# Substitutions in a minibinder against Lon protease

The target is Lon protease from Photobacterium.

Target sequence: MTALHIPLLFQKRHILPTGRMQLYLSALTHSTILKAILSSKTGIGICMLNDKSSRQQLCHIGTRVTIEDFHHEPDKQLIKINIYGQEAFKITNIEHSNNNIIWGKCQQLPQWPQRKVTNEQQLLSTRLQLMFHKHPNLQLLHHQQEFHNLSWLCQRWLEILPVSTQEKQTLLNSPNCLYACDYLMSMIQTRH

Starting binder sequence: MTDGEIAGSVVKLKLYQRLESGEPFDMEKEMKLLDEYYKKASKEELEGAIEGAEEFIENEDLTEEIREEAEFTIEYLKRRIKELES

This is the structural model for those sequences.
Amino acid sequence: MTALHIPLLFQKRHILPTGRMQLYLSALTHSTILKAILSSKTGIGICMLNDKSSRQQLCHIGTRVTIEDFHHEPDKQLIKINIYGQEAFKITNIEHSNNNIIWGKCQQLPQWPQRKVTNEQQLLSTRLQLMFHKHPNLQLLHHQQEFHNLSWLCQRWLEILPVSTQEKQTLLNSPNCLYACDYLMSMIQTRH
Amino acid sequence: MTDGEIAGSVVKLKLYQRLESGEPFDMEKEMKLLDEYYKKASKEELEGAIEGAEEFIENEDLTEEIREEAEFTIEYLKRRIKELES
């Protein structure tokens, strides 16, 4: 397990390995964290904020991300950062710096192995393809799509569906996608 | 999970992005996006999106501007439902 020491950013929206997200930061109010993010050679960690309704347990699984692109909008004092999910990690310790940057000592988690989508699992692929078709902003965000890869499918679904942060952490703590696949199949097939 | 529940999750993701970005609410731009997003939406999807937006409003500390945008989205979706029922 590879140890990491990286800046952490806690967000309501979730990004998982191979995922993509547009991060928005104000150059006025986030200048210190922006400088750290843009200068970091190892990337940053994106971590989940706990839901208000959950017990106040720390979300300890996050995703190390790298920057694919950024755009400074001078008229809006906003920086848009396109990030790409590398590997998942588990936080072992959090340190607050004097300049309001949160640093994490983190242990890298294994990547979920690629797996073929079986006939019984095809619903995950077809429903996600339909959803991308109905919501072009999602389709444009994920310009590299792997509907044949079960691990990729499960990670995209976990980014979209209203699964609690605690349930997501339980599923993501697995070394492969199989628990997540079983959970998602049950959820998507069942009408509640 | 129903198509309505999925639609609710998608609208919440959009609203969280708006909350994070802090960009000014632009009613004309938003109307155009909503027309594109819900062009072929079923009644179930429209109803689910309303529930998602209502949950967002209830569960978050919002600026007045983001609240306005979420409420505008809900009113848009209600009008679309009326159009389907006529």

All structures and outcomes here are computed predictions, and none has been confirmed by experiment.

## The binder's first helix and its neighbours

How does the starting design, our first incumbent, respond to I6F and Y37L?

Prediction: A large predicted loss. Binder I6 originally rests against target M131 and W157, while binder Y37 hydrogen-bonds to target N137. Phenylalanine may be too bulky, and leucine cannot make that bond, but the mutant cannot be placed reliably on the target, so neither explanation is established.

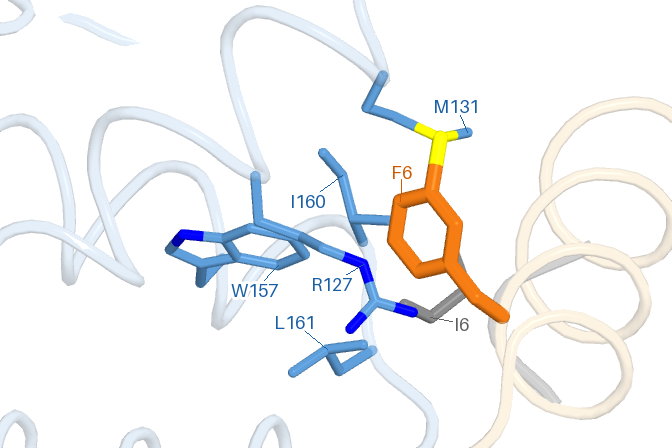
I6F beside target M131, W157 and L161, with the old side chain in gray, the new one in orange and target residues in blue. The close-ups each come from a single predicted structure, whose polar contacts are dashed; the text follows the consensus of the predictions, so the two can differ.

What follows from I6M, L13M and Q17S together?

Prediction: The predicted loss is again large, with no dependable binding arrangement. In the incumbent, I6 meets target M131 and W157, L13 meets target I160, and Q17 hydrogen-bonds to target Y24. Flexible methionines may fit less snugly, and serine is probably too short to replace glutamine.

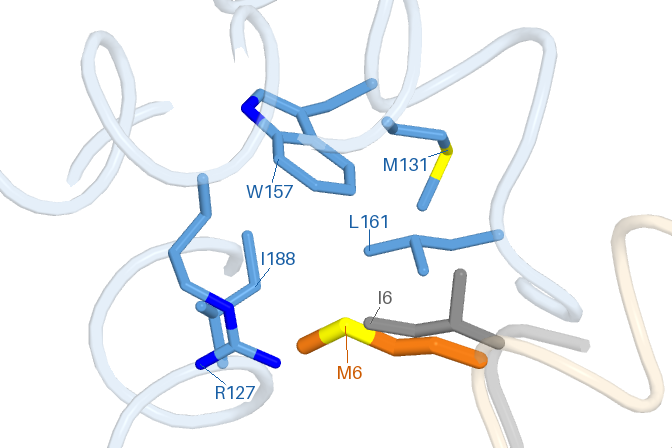
I6M near target M131, W157 and L161.

How do V10I and Q17E fare?

Prediction: They bring a predicted gain, and this mutant becomes the incumbent. With one more carbon, binder I10 keeps target M131 and H135 and also reaches I160. Binder E17 retains glutamine's contacts with target R13 and Y24, and its negative charge may suit the arginine. Nearby, binder S9 gains a hydrogen bond to the backbone of target I160, and binder I6 trades target W157 for L161. Either substitution could be responsible.

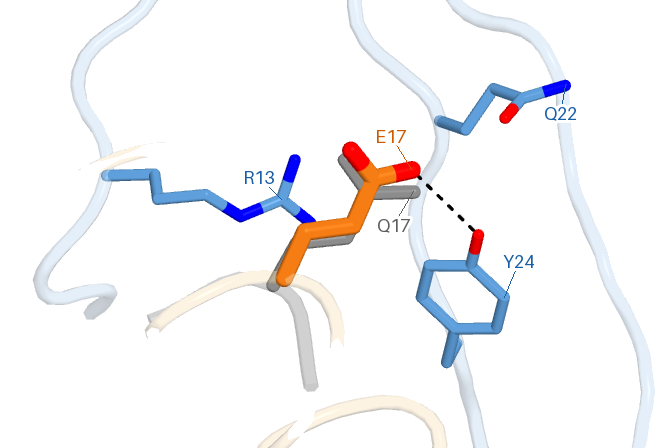
Q17E beside target R13, Q22 and Y24.

What do S9D and P24T do to this incumbent?

Prediction: They cause a large predicted loss and leave the binder's placement uncertain. Binder S9 had bonded to the backbone of target I160 and touched P162, a setting that may not accommodate a charged aspartate. Binder P24 only grazed target K76, but replacing proline could alter the shape of its loop.

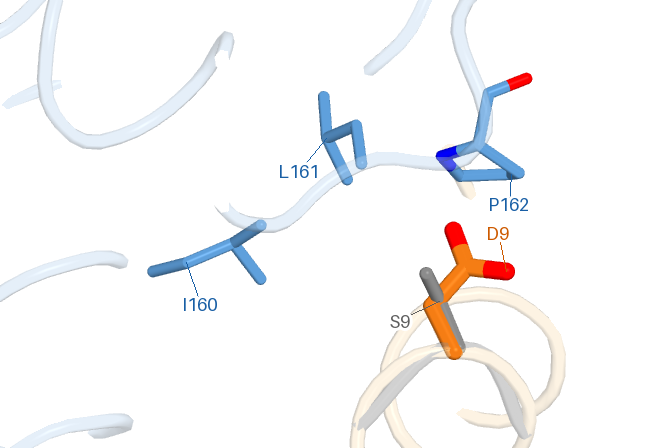
S9D laid onto the incumbent's pose, near target I160, L161 and P162.

Suppose the substitutions are D3N, I6F and Y37F. What happens?

Prediction: A large predicted loss, without a trustworthy model of the complex. D3N removes the charge behind a salt bridge to target R127, and Y37F removes the hydroxyl available to target N137. I6F introduces a ring where isoleucine lay against target M131 and L161. Their effects cannot be separated here.

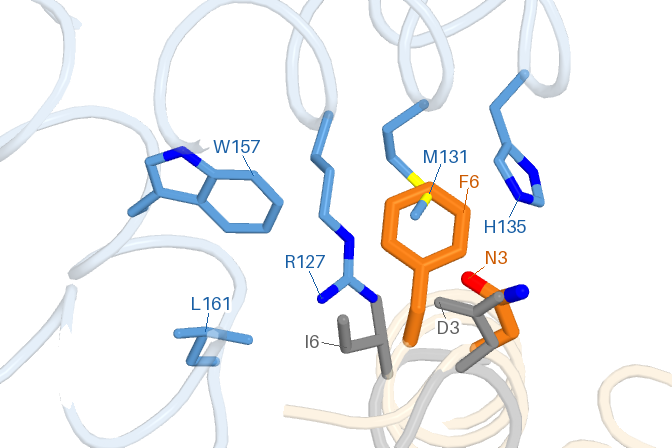
I6F and D3N laid onto the incumbent's pose, near target R127, M131 and L161.

## Around target M131, H135 and N137

What is the effect of I10L with E23D?

Prediction: Essentially no change, so the incumbent stays. Binder L10 touches target M131, H135 and I160 just as isoleucine does. Binder E23 sat near the like-charged target E73, whereas D23 forms a salt bridge with target K76. Any benefit may be offset by binder Y37 losing its hydrogen bond to target N137.

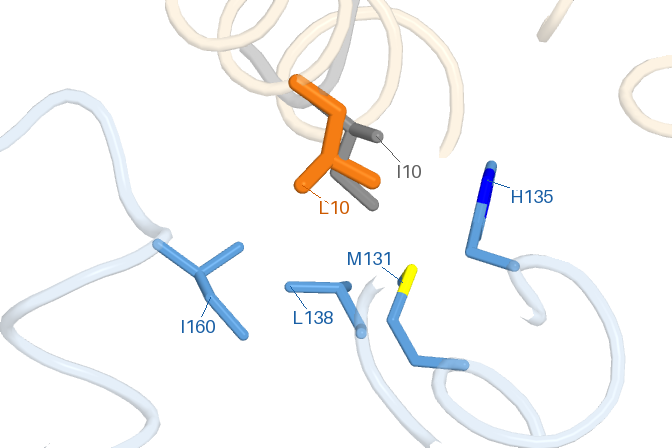
I10L among target M131, H135, L138 and I160.

How do the larger side chains of D3W, I10Y and S21I compare?

Prediction: The mutant comes out about level and is not kept. Binder W3 exchanges the salt bridge for contact with target R127 and L130. Binder Y10 gives up target I160 but hydrogen-bonds to N137, and binder I21 stays against target Y24. Binder E23 also pairs with target K76, so the new interactions plausibly balance the lost ones.

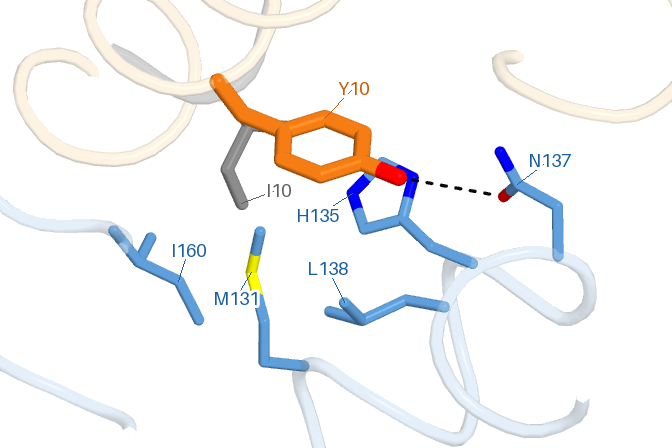
I10Y with target M131, H135, N137 and I160.

What if I10L is paired with Y37L?

Prediction: Neither a gain nor a loss, and the incumbent remains. Binder L10 again preserves isoleucine's contacts. Binder L37 lets go of target P136 and N137 and only brushes H135, while binder M1 and I6 pick up target L161 and W157, respectively. The tyrosine appears dispensable here, which casts suspicion on I6F in the first mutant.

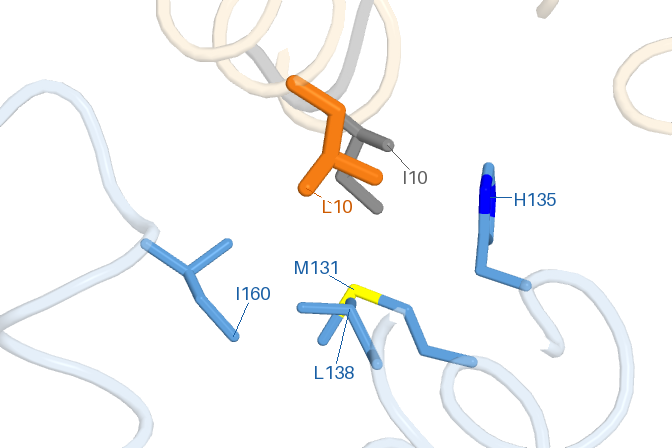
I10L facing target M131, H135 and I160.

Where do Y37H and N59W leave the design?

Prediction: About where it was, and neither is carried forward. Binder H37 hydrogen-bonds to target H135 in place of N137, swapping one polar partner for another. Binder W59 lies against target K52, which asparagine scarcely reached, but the added contact brings no evident advantage.

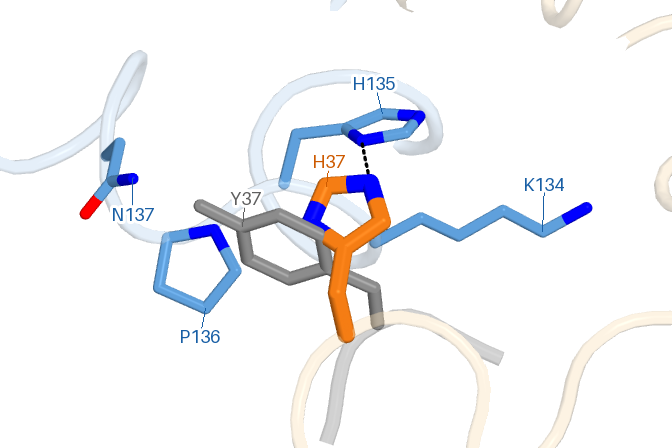
Y37H beside target H135, P136 and N137.

What comes of T2S, D3N and I10V?

Prediction: A predicted loss. Binder V10 holds target H135 but no longer reaches M131 or I160. Binder N3 makes a hydrogen bond to target R127 in place of the salt bridge, and binder S2 merely skims target T190. Reduced hydrophobic contact and the missing charge pair are both plausible causes.

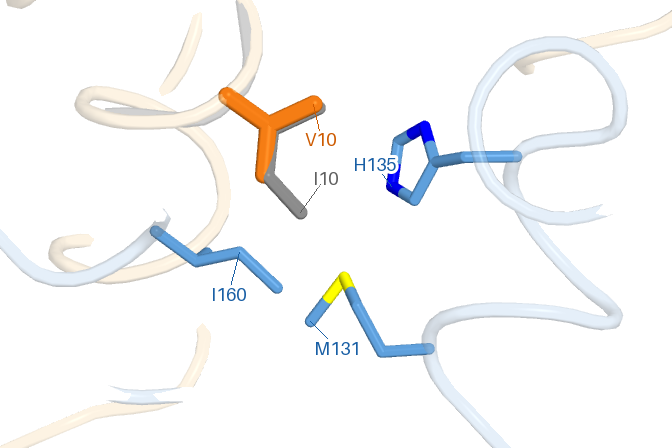
I10V near target M131, H135 and I160.

## Along the first helix and into the following loop

How does a mutant with I6F, E17R and Y37L perform?

Prediction: It shows a large predicted loss and has no reliable position on the target. Binder E17 lay against target R13, so arginine there would bring two positive charges together. I6F may also crowd target M131 and L161. Y37L, already tolerated alongside I10L, is the least likely cause.

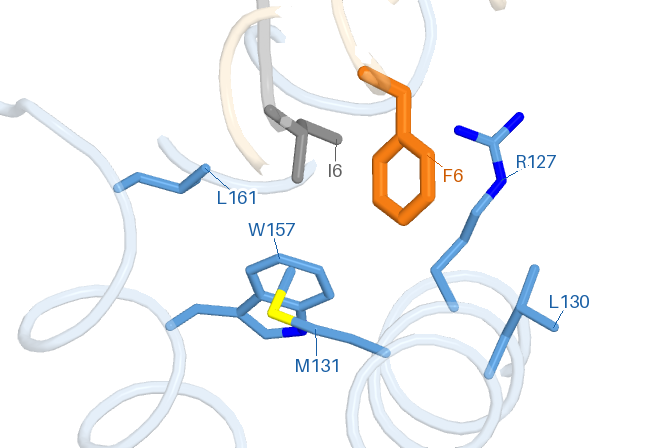
I6F with target L130, M131, W157 and L161.

And if I6F comes with I10L and E17Q?

Prediction: The result is a large predicted loss, with the complex unresolved. Binder L10 has been tolerated, and Q17 bonded to target Y24 in the starting design. Every mutant containing I6F has lost heavily, suggesting that the space beside target M131 suits an aromatic ring poorly, although the substitution is never tested alone.

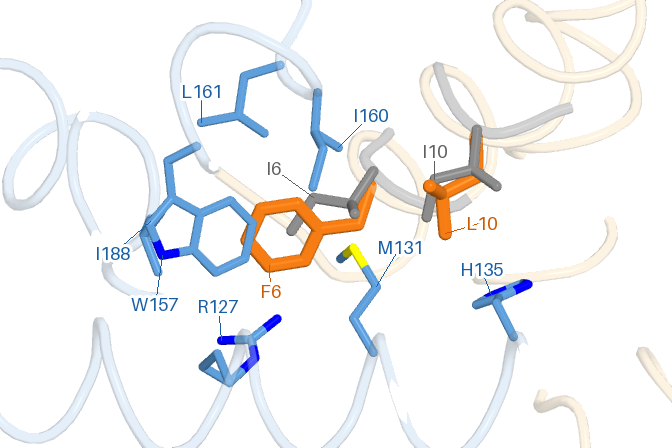
I6F and I10L near target M131, H135, W157 and I160.

What should we expect from S9I and E23R?

Prediction: A large predicted loss. Binder I9 touches target I160 and P162 but lacks the hydroxyl that bonded to the I160 backbone. Its neighbours shift too: binder M1, I6 and I10 lose target P162, L161 and I160, respectively, though M1 finds other contacts. Binder R23 hydrogen-bonds to target Y24 and touches L78. The disturbance along the helix may outweigh these additions.

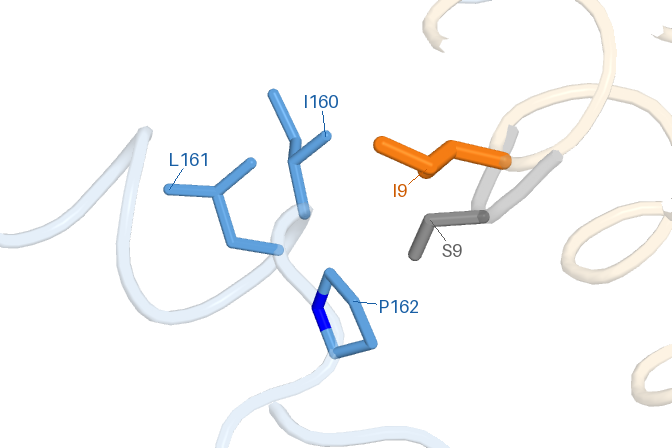
S9I beside target I160, L161 and P162.

How do the chemically modest substitutions E17D and S21T turn out?

Prediction: The predicted loss is large. The shorter binder D17 forms a salt bridge with target R13 but loses its contact and hydrogen bond with Y24, which binder T21 still touches. Binder Y16 also leaves target R13, and binder S9 loses its bond to target I160. A new charge pair apparently cannot make up for the rearrangement.

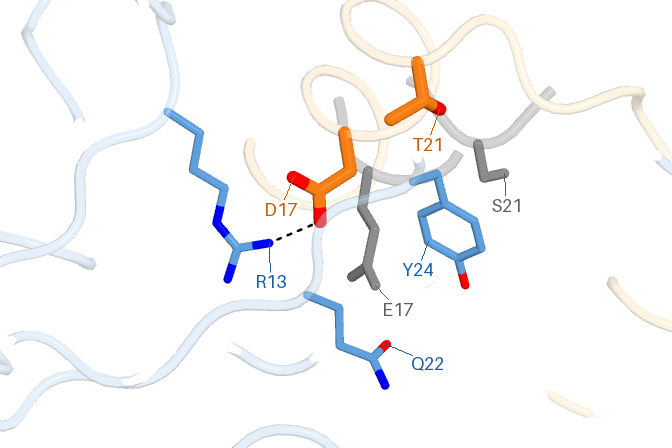
E17D and S21T with target R13, Q22 and Y24.

What results from Y16M, S21Y and E36V?

Prediction: A predicted gain, making this mutant the incumbent. Where binder S21 touched only target Y24, Y21 nestles among target L9, L23, L25, H30 and I33, and its backbone hydrogen-bonds to that of Y24. Binder M16 keeps target K12 and R13, V36 settles against target P136, and E20 adds contacts with target Q11 and the K12 backbone. Binder S9, however, loses its contacts. Filling a largely hydrophobic patch with a ring is the likeliest explanation, but the three substitutions share the credit.

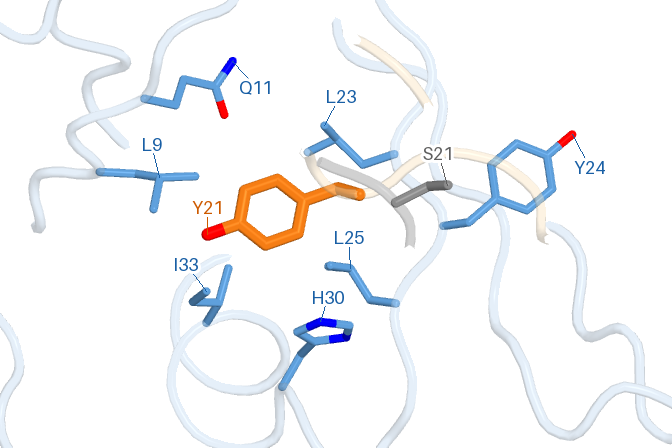
S21Y among target L9, L23, L25, H30 and I33, with the old binder laid onto the new pose.

## The N-terminus, loops and helix faces

How do M1Q and K29R affect the new incumbent?

Prediction: They produce a large predicted loss. Binder M1 lay against target L161, P162 and M187, with backbone hydrogen bonds to R127, M187 and I188. Polar Q1 keeps no lasting contact, suggesting that the nonpolar side chain anchors the terminus. Binder K29 sat near the like-charged target K76, and R29 finds no stable partner. Binder Y21 also loses target I33, and binder E23 loses its salt bridge to target K76.

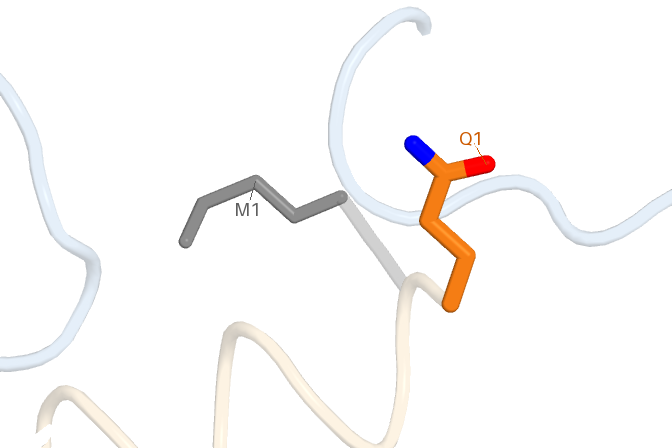
M1Q, with the old binder laid onto the new pose and no target residue close enough to draw.

What about D3N combined with G22Y?

Prediction: A large predicted loss follows, and no convincing complex emerges. D3N again removes the charge facing target R127, although an earlier mutant containing it lost less. Binder G22 hardly met target Y24, but glycine permits unusual backbone angles, so tyrosine may distort the loop that presents binder Y21.

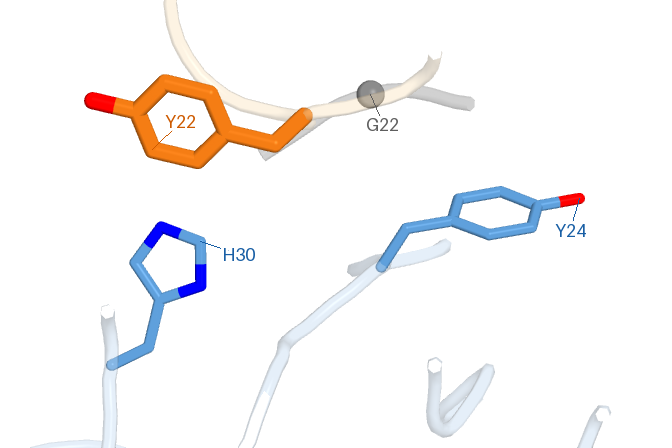
G22Y laid onto the incumbent's pose, near target Y24 and H30.

How does the binder respond to I10R, Y37F and E60Q?

Prediction: With a large predicted loss and an uncertain placement. I10R puts a charge where isoleucine met target M131 and H135. Y37F removes the hydroxyl facing target N137, and E60Q neutralizes the salt-bridge partner of target K12. Any of these could contribute.

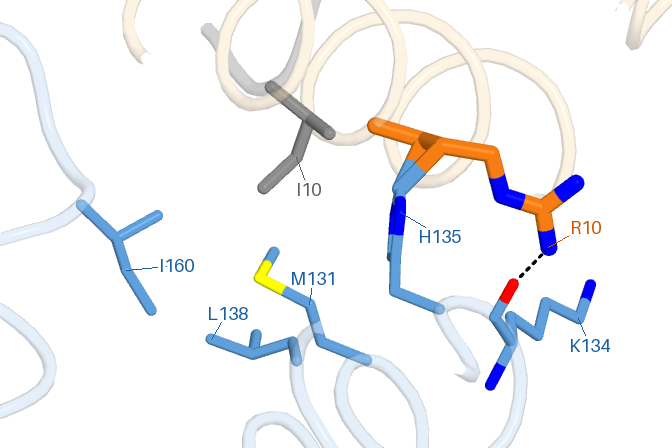
I10R near target M131, K134, H135 and I160.

## What this target wants from a binder

The best design carries V10I, Y16M, Q17E, S21Y and E36V, and shows a large predicted gain over the start, with a confidently modelled interface.

Final binder sequence: MTDGEIAGSIVKLKLMERLEYGEPFDMEKEMKLLDVYYKKASKEELEGAIEGAEEFIENEDLTEEIREEAEFTIEYLKRRIKELES

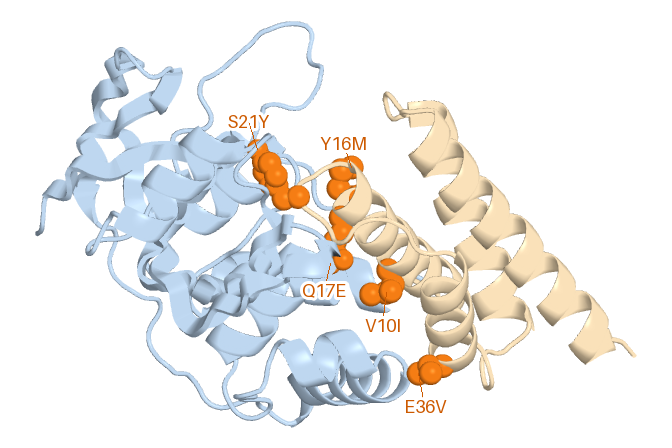
The whole final complex, with the target in pale blue, the binder in pale orange and side chains that differ from the start as orange spheres.

The predictions favor a nonpolar face made of binder M1, I6, I10 and L13 against the target surface around M131, I160, L161 and M187. Binder position 10 accepts isoleucine or leucine, and tyrosine in one combination. At the other end of the helix, the favored design sets binder Y21 into the patch around target L23, L25 and I33, with binder E17 and E20 beside target R13. Binder D3, E23, E45 and E60 supply acidic partners for target R127, K76, K134 and K12, respectively. Binder position 37 is more forgiving, tolerating leucine or histidine in some mutants.

The predictions disfavor binders with phenylalanine at 6, glutamine at 1, aspartate or isoleucine at 9, arginine at 10, a short or positive side chain at 17, or tyrosine in place of G22. Each of these appears only alongside other substitutions, so the case for avoiding it remains an inference.